Mutating a minibinder against a spider guanylate cyclase

The target was a guanylate cyclase from Entelegynae, a group of spiders, and the sequence used may be a single domain of it. The site was a mostly helical surface with hydrophobic side chains bordered by charged ones.

Target sequence: MEQKLLWRAPELLRDPNAPPAGTQKGDVYSFGIILYEIIARSGPFGQIDKTPSEIIKCVMRRDRNPPFRPQVSKLEDAFDCIIDCMQECWAEEPEDRSDFKTIRTKLRPMRKGM

Starting binder, 80 residues: SDDDYILIKLILYAMKRAKSGGESYEHVFRILKIVFKVFGLDEVSDEEIDEIVRAVLSDDPDEVLKFVFSILKKYRRENQ

A model of the two together, with the target as the first chain:
Amino acid sequence: MEQKLLWRAPELLRDPNAPPAGTQKGDVYSFGIILYEIIARSGPFGQIDKTPSEIIKCVMRRDRNPPFRPQVSKLEDAFDCIIDCMQECWAEEPEDRSDFKTIRTKLRPMRKGM
Amino acid sequence: SDDDYILIKLILYAMKRAKSGGESYEHVFRILKIVFKVFGLDEVSDEEIDEIVRAVLSDDPDEVLKFVFSILKKYRRENQ
């Protein structure tokens, strides 16, 4: 099944010759989806009326504005900095995605929520 | 450190998801590998990750923490 592709960055989904190990910016994208799962307590795109294959096709489209991503509007009680972090992680352009140090810095308020 | 604390919290949340969601070995492995990379622990071996994944899927939080602390002790000292 192709469910594992739900965490894969759109530029990697579009490229059948993408590196098997992926890329650092691709890993940042995947981390954003993982963070959404943890905070939303749901699957990678929440509860939506789409199959994994339909979701992947939506993510791959270059003509969507904004790009298809998990809906953060339902995360009312989450820290804004955490929401900003996941949204930066899944930016459409890899160069707009956070680096690992920035991610760690943005997540530090999670200490308070323990 | 603050980063180590957040790392541990994320791993424990992944464990809770695996318990409730019926998560596969492959998914938990992928989560841990990416989380370790983000937290500067990309030198952790697949075998070490496998041990944590198995503890997560066995719902054994003491064993999960034991392996995670062992990894932090080993690799944080080497990365300073």

The binder's first helix lay along target Ile38, Met110 and an arginine-rich stretch (Arg104, Arg108, Arg111), while its second covered target Trp7, Phe31, Ile34 and Phe100. All structures were computed, and each mutation's effect was estimated from the modelled interface rather than measured. Mutations were made only in the binder, and each variant was built on and compared with the baseline, the best design up to that point.

R17Y raised predicted affinity. Binder Arg17, in the first helix, had formed a salt bridge with target Glu37 and a hydrogen bond to the Ser42 backbone. Tyrosine gave these up, hydrogen-bonded to Glu37 and lay against target Ile38 and Arg41. A ring with a polar tip probably suited this boundary between hydrophobic and charged surface. The variant became the baseline.

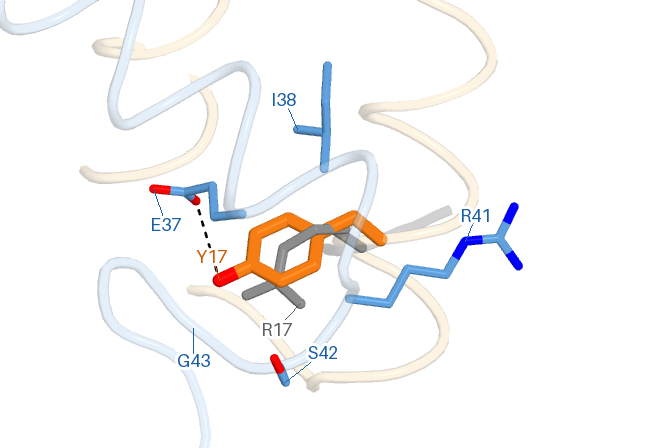
R17Y near target Glu37, Ile38 and Arg41, with the old side chain gray, the new one orange and target residues blue. The close-ups each come from a single predicted structure, whose polar contacts are dashed; a bond that most other predictions lack is treated as absent in the text.

With D3E/R30T/I34F, predicted affinity was lower. Binder Glu3 kept the salt bridge to target Arg104 but lost the one to Arg108, while Thr30 met target Trp7. Binder Phe34 reached target Asp27 and Ser30 but left Phe31, as did binder Leu10 and Val35. Poorer coverage of that aromatic ring may have been the cost.

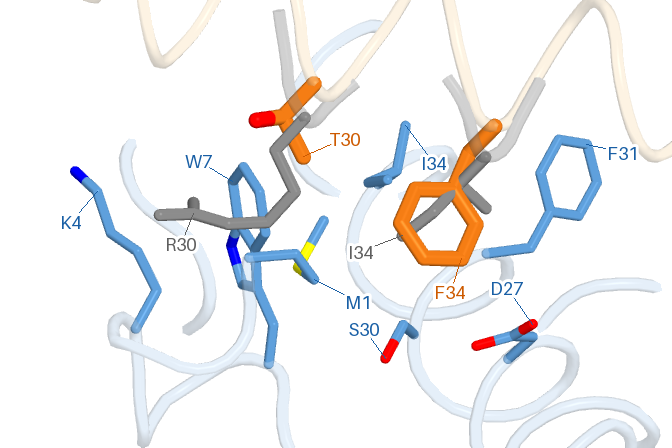
I34F and R30T with target Trp7, Asp27, Ser30, Phe31 and Ile34.

Y13K/A14M/K37A lowered predicted affinity sharply. Binder Tyr13 had rested on target Ile38, Ile39, Met110 and Met114; lysine lost Ile39 and brought a charge to this nonpolar patch. Binder Met14 found no steady partner, and Ala37 gave up the salt bridge to target Asp27. Any of the three could have contributed.

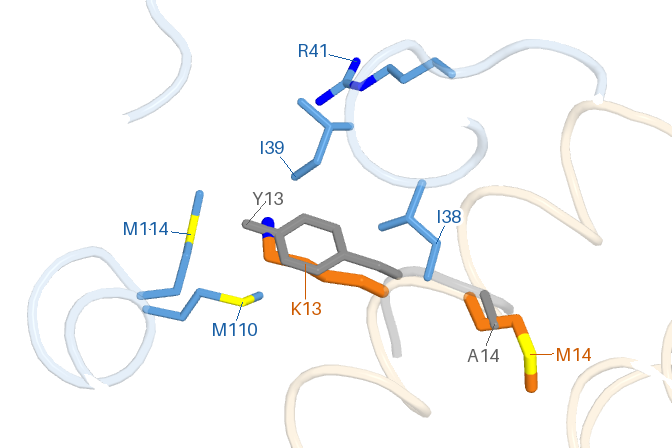
Y13K and A14M with target Ile38, Ile39, Met110 and Met114.

Predicted affinity was also much lower for L10V/Y13H/H27Y. Binder Leu10 had reached target Phe31 and Met110, whereas the shorter valine only grazed Ile38 and Met110. Binder His13 retained just Ile38 on the target. Since Tyr27 preserved the histidine's contacts with target Trp7 and Glu37, thinner hydrophobic packing along the first helix seemed the likelier cause.

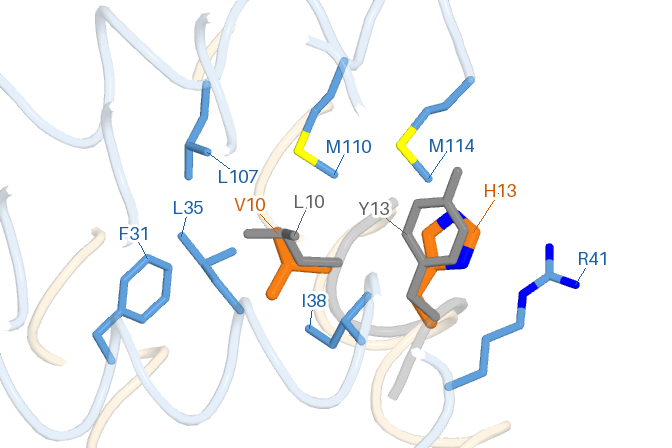
Y13H and L10V with target Phe31, Ile38, Met110 and Met114.

I6V/H27E/F39Y left predicted affinity about the same, and the baseline stayed. Binder Val6 matched isoleucine's contacts with target Leu107, Arg108, Met110 and Arg111, and Tyr39 lay against target Arg104 as phenylalanine had. Binder Glu27 remained on target Trp7 but lost the hydrogen bond to Glu37, suggesting that this bond was dispensable.

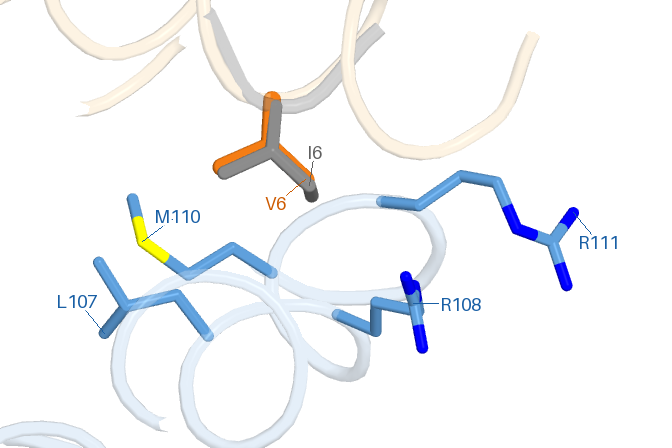
I6V with target Leu107, Arg108, Met110 and Arg111.

For Y5E/G21K/F39Y, predicted affinity was higher. Binder Tyr5 had simply leaned on target Arg111, and glutamate added a salt bridge to it. Binder Lys21 reached target Ser42 where glycine had made no steady contact, while Tyr39 again sat beside target Arg104. The new charge pair was a plausible reason, though no mutation was tested alone. All three entered the baseline.

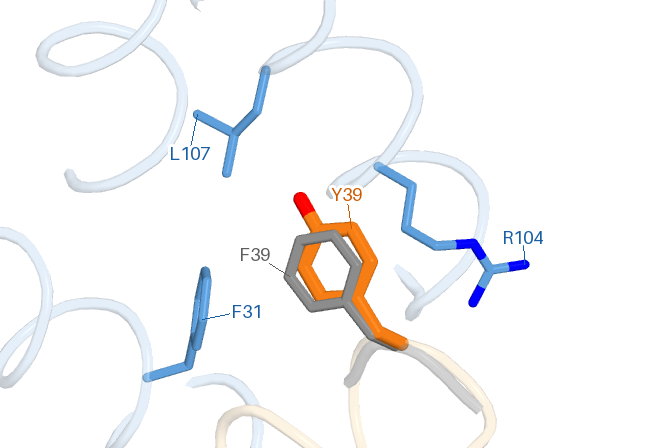
F39Y with target Phe31, Arg104 and Leu107.

D2E/Y13I/V38F gave a far lower predicted affinity. The model could not place this binder reliably, so no new contacts could be read. In the baseline, binder Asp2 paired with target Arg111, Tyr13 touched target Ile38 and Met114, and Val38 nestled among target Phe31, Phe100 and Ile103. Phenylalanine may have been too bulky for that recess, or branched isoleucine a poor substitute at position 13.

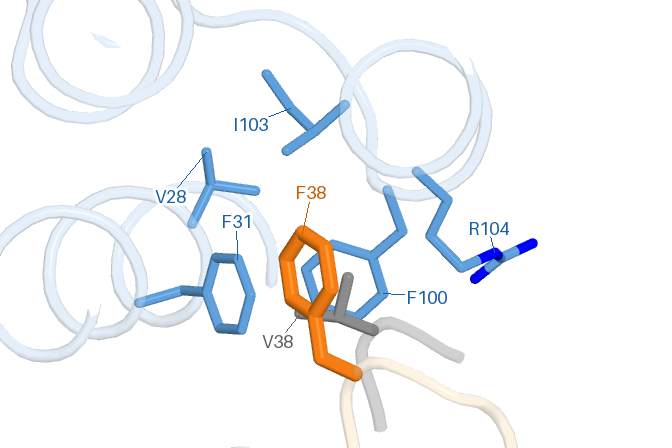
V38F with target Phe31, Phe100, Ile103 and Arg104.

D2E/S20E/E26D made little difference to predicted affinity and was not kept. Binder Glu2 preserved the salt bridge to target Arg111 and also touched Arg108. Glu20 gained a salt bridge to target Arg41, and Asp26, like the glutamate before it, had no steady partner. The added ion pair brought no evident benefit, perhaps because water competes well for charges at an interface's edge.

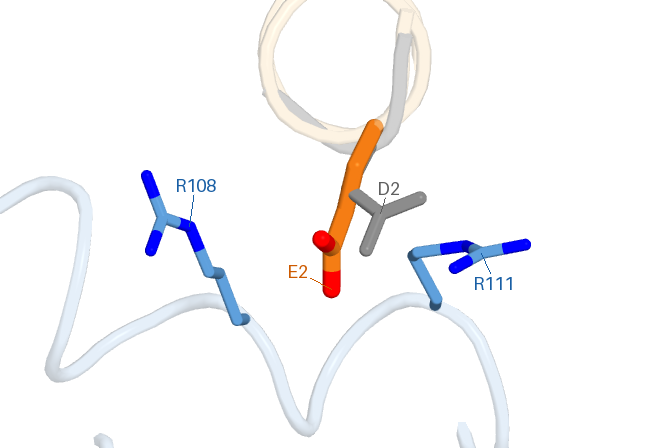
D2E with target Arg108 and Arg111.

Predicted affinity held roughly level with Y13M, leaving the baseline in place. Binder Tyr13 had contacted target Ile38 and Met114, and methionine contacted Ile39 and Met114. A flexible nonpolar chain could apparently serve this patch, so an aromatic ring was not essential.

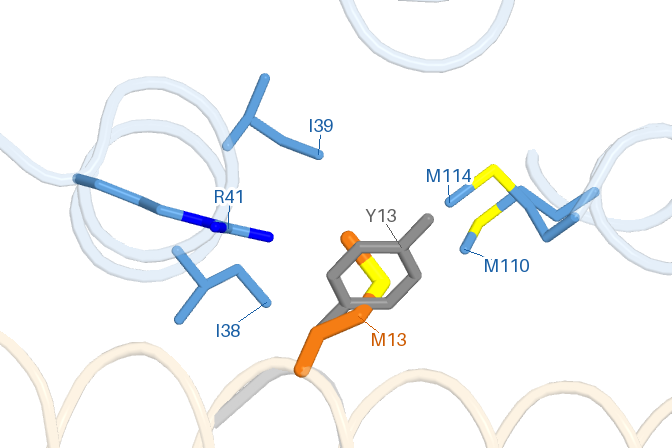
Y13M with target Ile38, Ile39, Met110 and Met114.

I6D/R30T/V38I brought a large drop in predicted affinity. Binder Asp6 formed salt bridges with target Arg108 and Arg111 but lost isoleucine's contact with Met110. Binder Leu10 also left that methionine, and Lys9 lost its hydrogen bond to the methionine's backbone. Binder Ile38 kept valine's partners, and Thr30, like the arginine it replaced, hardly met the target. The new charge pairs probably could not repay the loosened packing around target Met110.

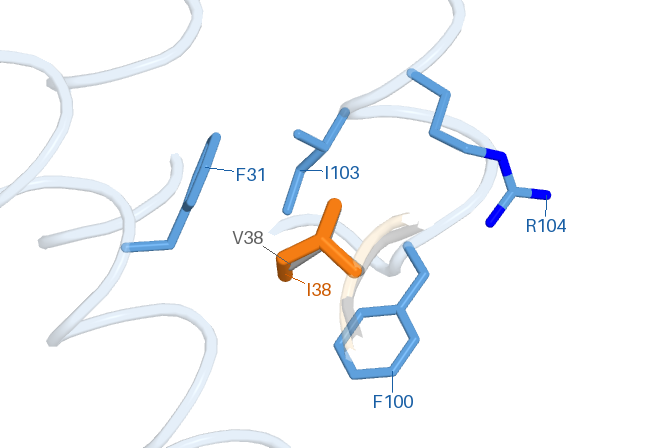
V38I with target Phe31, Phe100, Ile103 and Arg104.

With I6L/Y13F/K37M, predicted affinity fell steeply. No dependable binding arrangement emerged, so contacts could not explain the result. The mutations altered the branching of the side chain beside target Met110, removed binder Tyr13's hydroxyl and took away the charge that paired with target Asp27. Even modest-looking substitutions could be costly together.

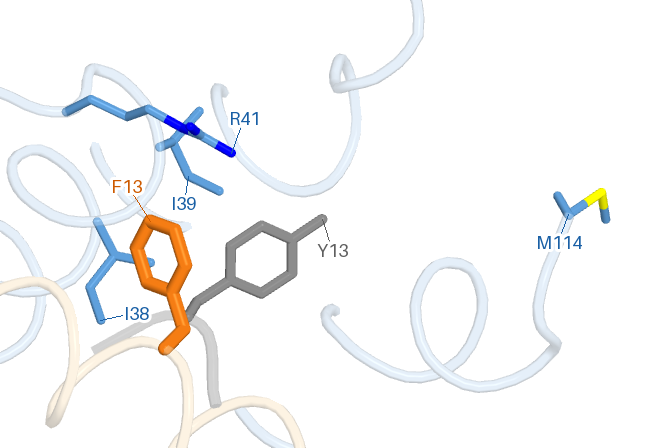
Y13F with target Ile38, Ile39, Arg41 and Met114.

I6V/F29A/R30F produced a higher predicted affinity. Binder Arg30, in the second helix, had only brushed target Lys4 and Trp7, while phenylalanine settled against both and against target Ile34. Binder Val6 gained target Leu107 and lost Arg111, and position 29 had no steady target contact before or after. An aromatic ring beside the tryptophan was the likeliest source of the gain, though it was not isolated. This variant became the baseline.

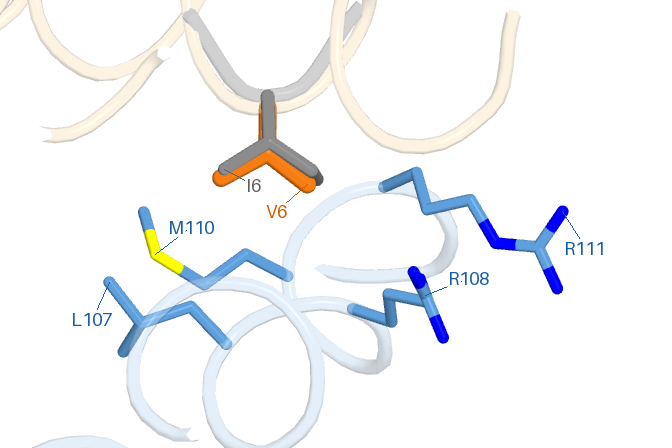
I6V with target Leu107, Arg108, Met110 and Arg111.

E26D left predicted affinity essentially unchanged and was not adopted. Binder Glu26 had no steady contact and aspartate only skimmed target Lys4, consistent with a position peripheral to the interface.

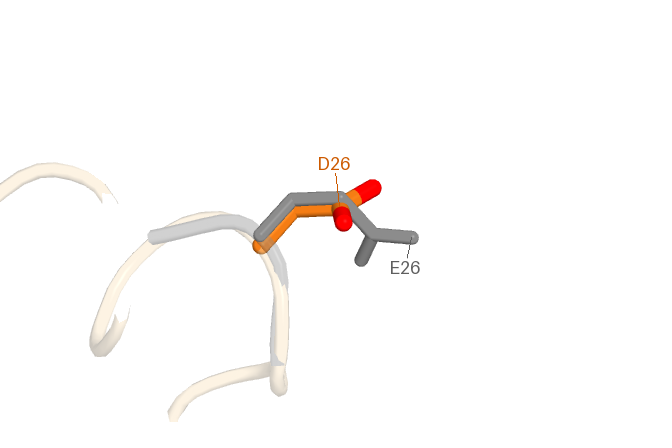
E26D, with no target residue close enough to be drawn.

Predicted affinity was lower with D2E/E23L/I31K. Binder Glu2 maintained the salt bridge to target Arg111, and Leu23, in a loop, removed a negative charge near target Glu37. Binder Lys31 kept isoleucine's contact with target Ile34, reached Trp7 and paired with Glu37. The charges looked better matched, but binder Leu10 lost target Phe31 and Tyr13 lost target Ile39.

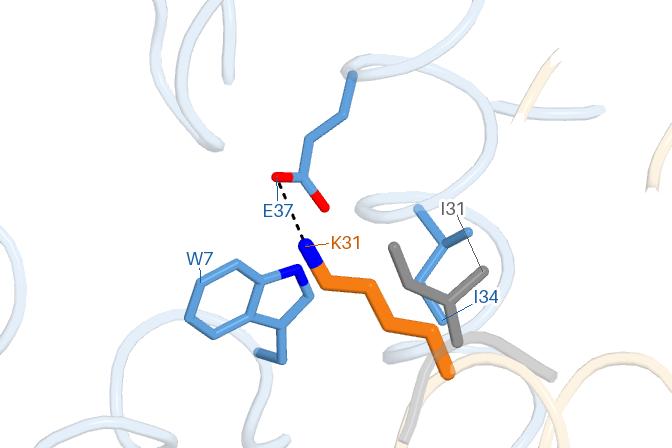
I31K with target Trp7, Ile34 and Glu37.

I31K alone also lowered predicted affinity, so it could account for the previous result. The lysine again formed a salt bridge with target Glu37, and again binder Lys9 lost its side-on contact with target Met110 and Tyr13 left target Ile39. Placing a charge against target Ile34 probably cost more than the ion pair returned, and may have shifted the first helix.

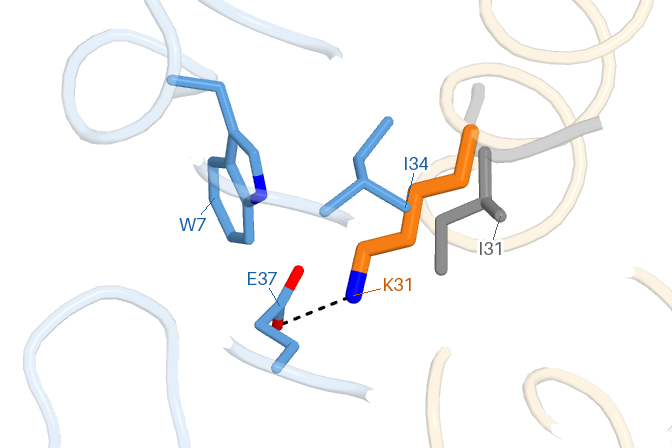
I31K on its own, with target Trp7, Ile34 and Glu37.

L10P/Y17G/V35Y made predicted affinity much lower. None of the new residues held a steady target contact. Binder Leu10 and Val35 had both covered target Phe31, and Tyr17 had engaged target Glu37, Ile38 and Arg41. Proline and glycine also tend to destabilize helices, so the first helix itself may have suffered.

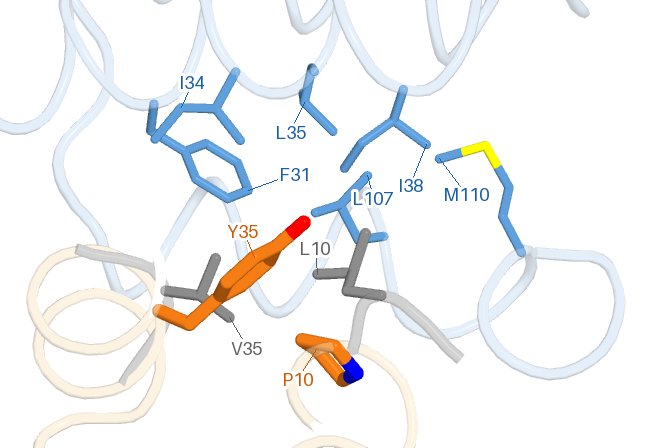
L10P and V35Y with target Phe31, Ile34, Ile38 and Met110.

D3M had no clear effect on predicted affinity, and the baseline stood. Methionine stayed against target Arg104 but lost binder Asp3's salt bridges to Arg104 and Arg108. Binder Asp2 picked up a bridge to Arg108, which may have compensated.

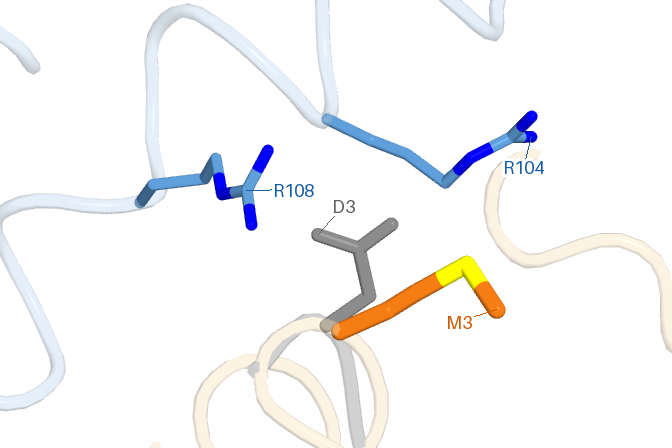
D3M with target Arg104 and Arg108.

The best design overall carried Y5E/I6V/R17Y/G21K/F29A/R30F/F39Y. Its interface was modelled with confidence, and its predicted affinity was far higher than that of the starting binder.

Final sequence: SDDDEVLIKLILYAMKYAKSKGESYEHVAFILKIVFKVYGLDEVSDEEIDEIVRAVLSDDPDEVLKFVFSILKKYRRENQ

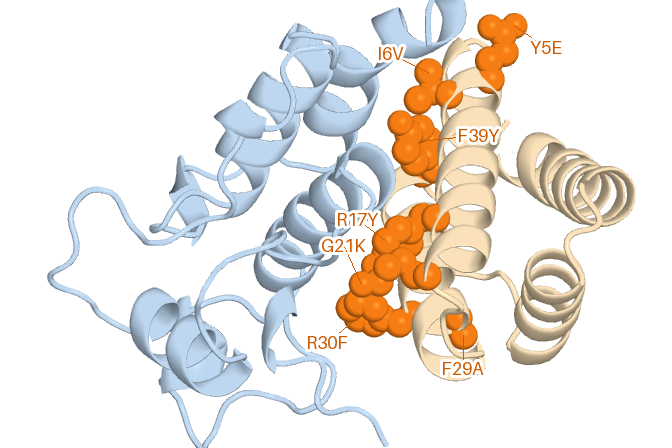
The final complex, with the target pale blue, the binder pale orange and side chains that differ from the start as orange spheres.

For this target, the predictions favored continuous hydrophobic packing from both binder helices. In the first, that meant valine or isoleucine at position 6 and leucine at 10 against target Met110, with tyrosine or methionine at 13 near target Ile39 and Met114. In the second, aliphatic residues at 31, 34, 35 and 38 covered target Phe31, Ile34, Phe100 and Ile103. Around this core, the predictions favored tyrosine at binder position 17, bonding to target Glu37, and probably phenylalanine at 30, beside target Trp7. The best design also set acidic residues near the target's arginines and Lys37 against target Asp27, although the acid at position 3 was replaceable.

The predictions disfavored trading hydrophobic packing for a salt bridge, most clearly at binder position 31 and probably at 6. Variants that shortened binder Leu10, enlarged Ile34, Val35 or Val38, removed Lys37, or put proline and glycine into the first helix also fared poorly, though always alongside other mutations, which makes those cautions less certain.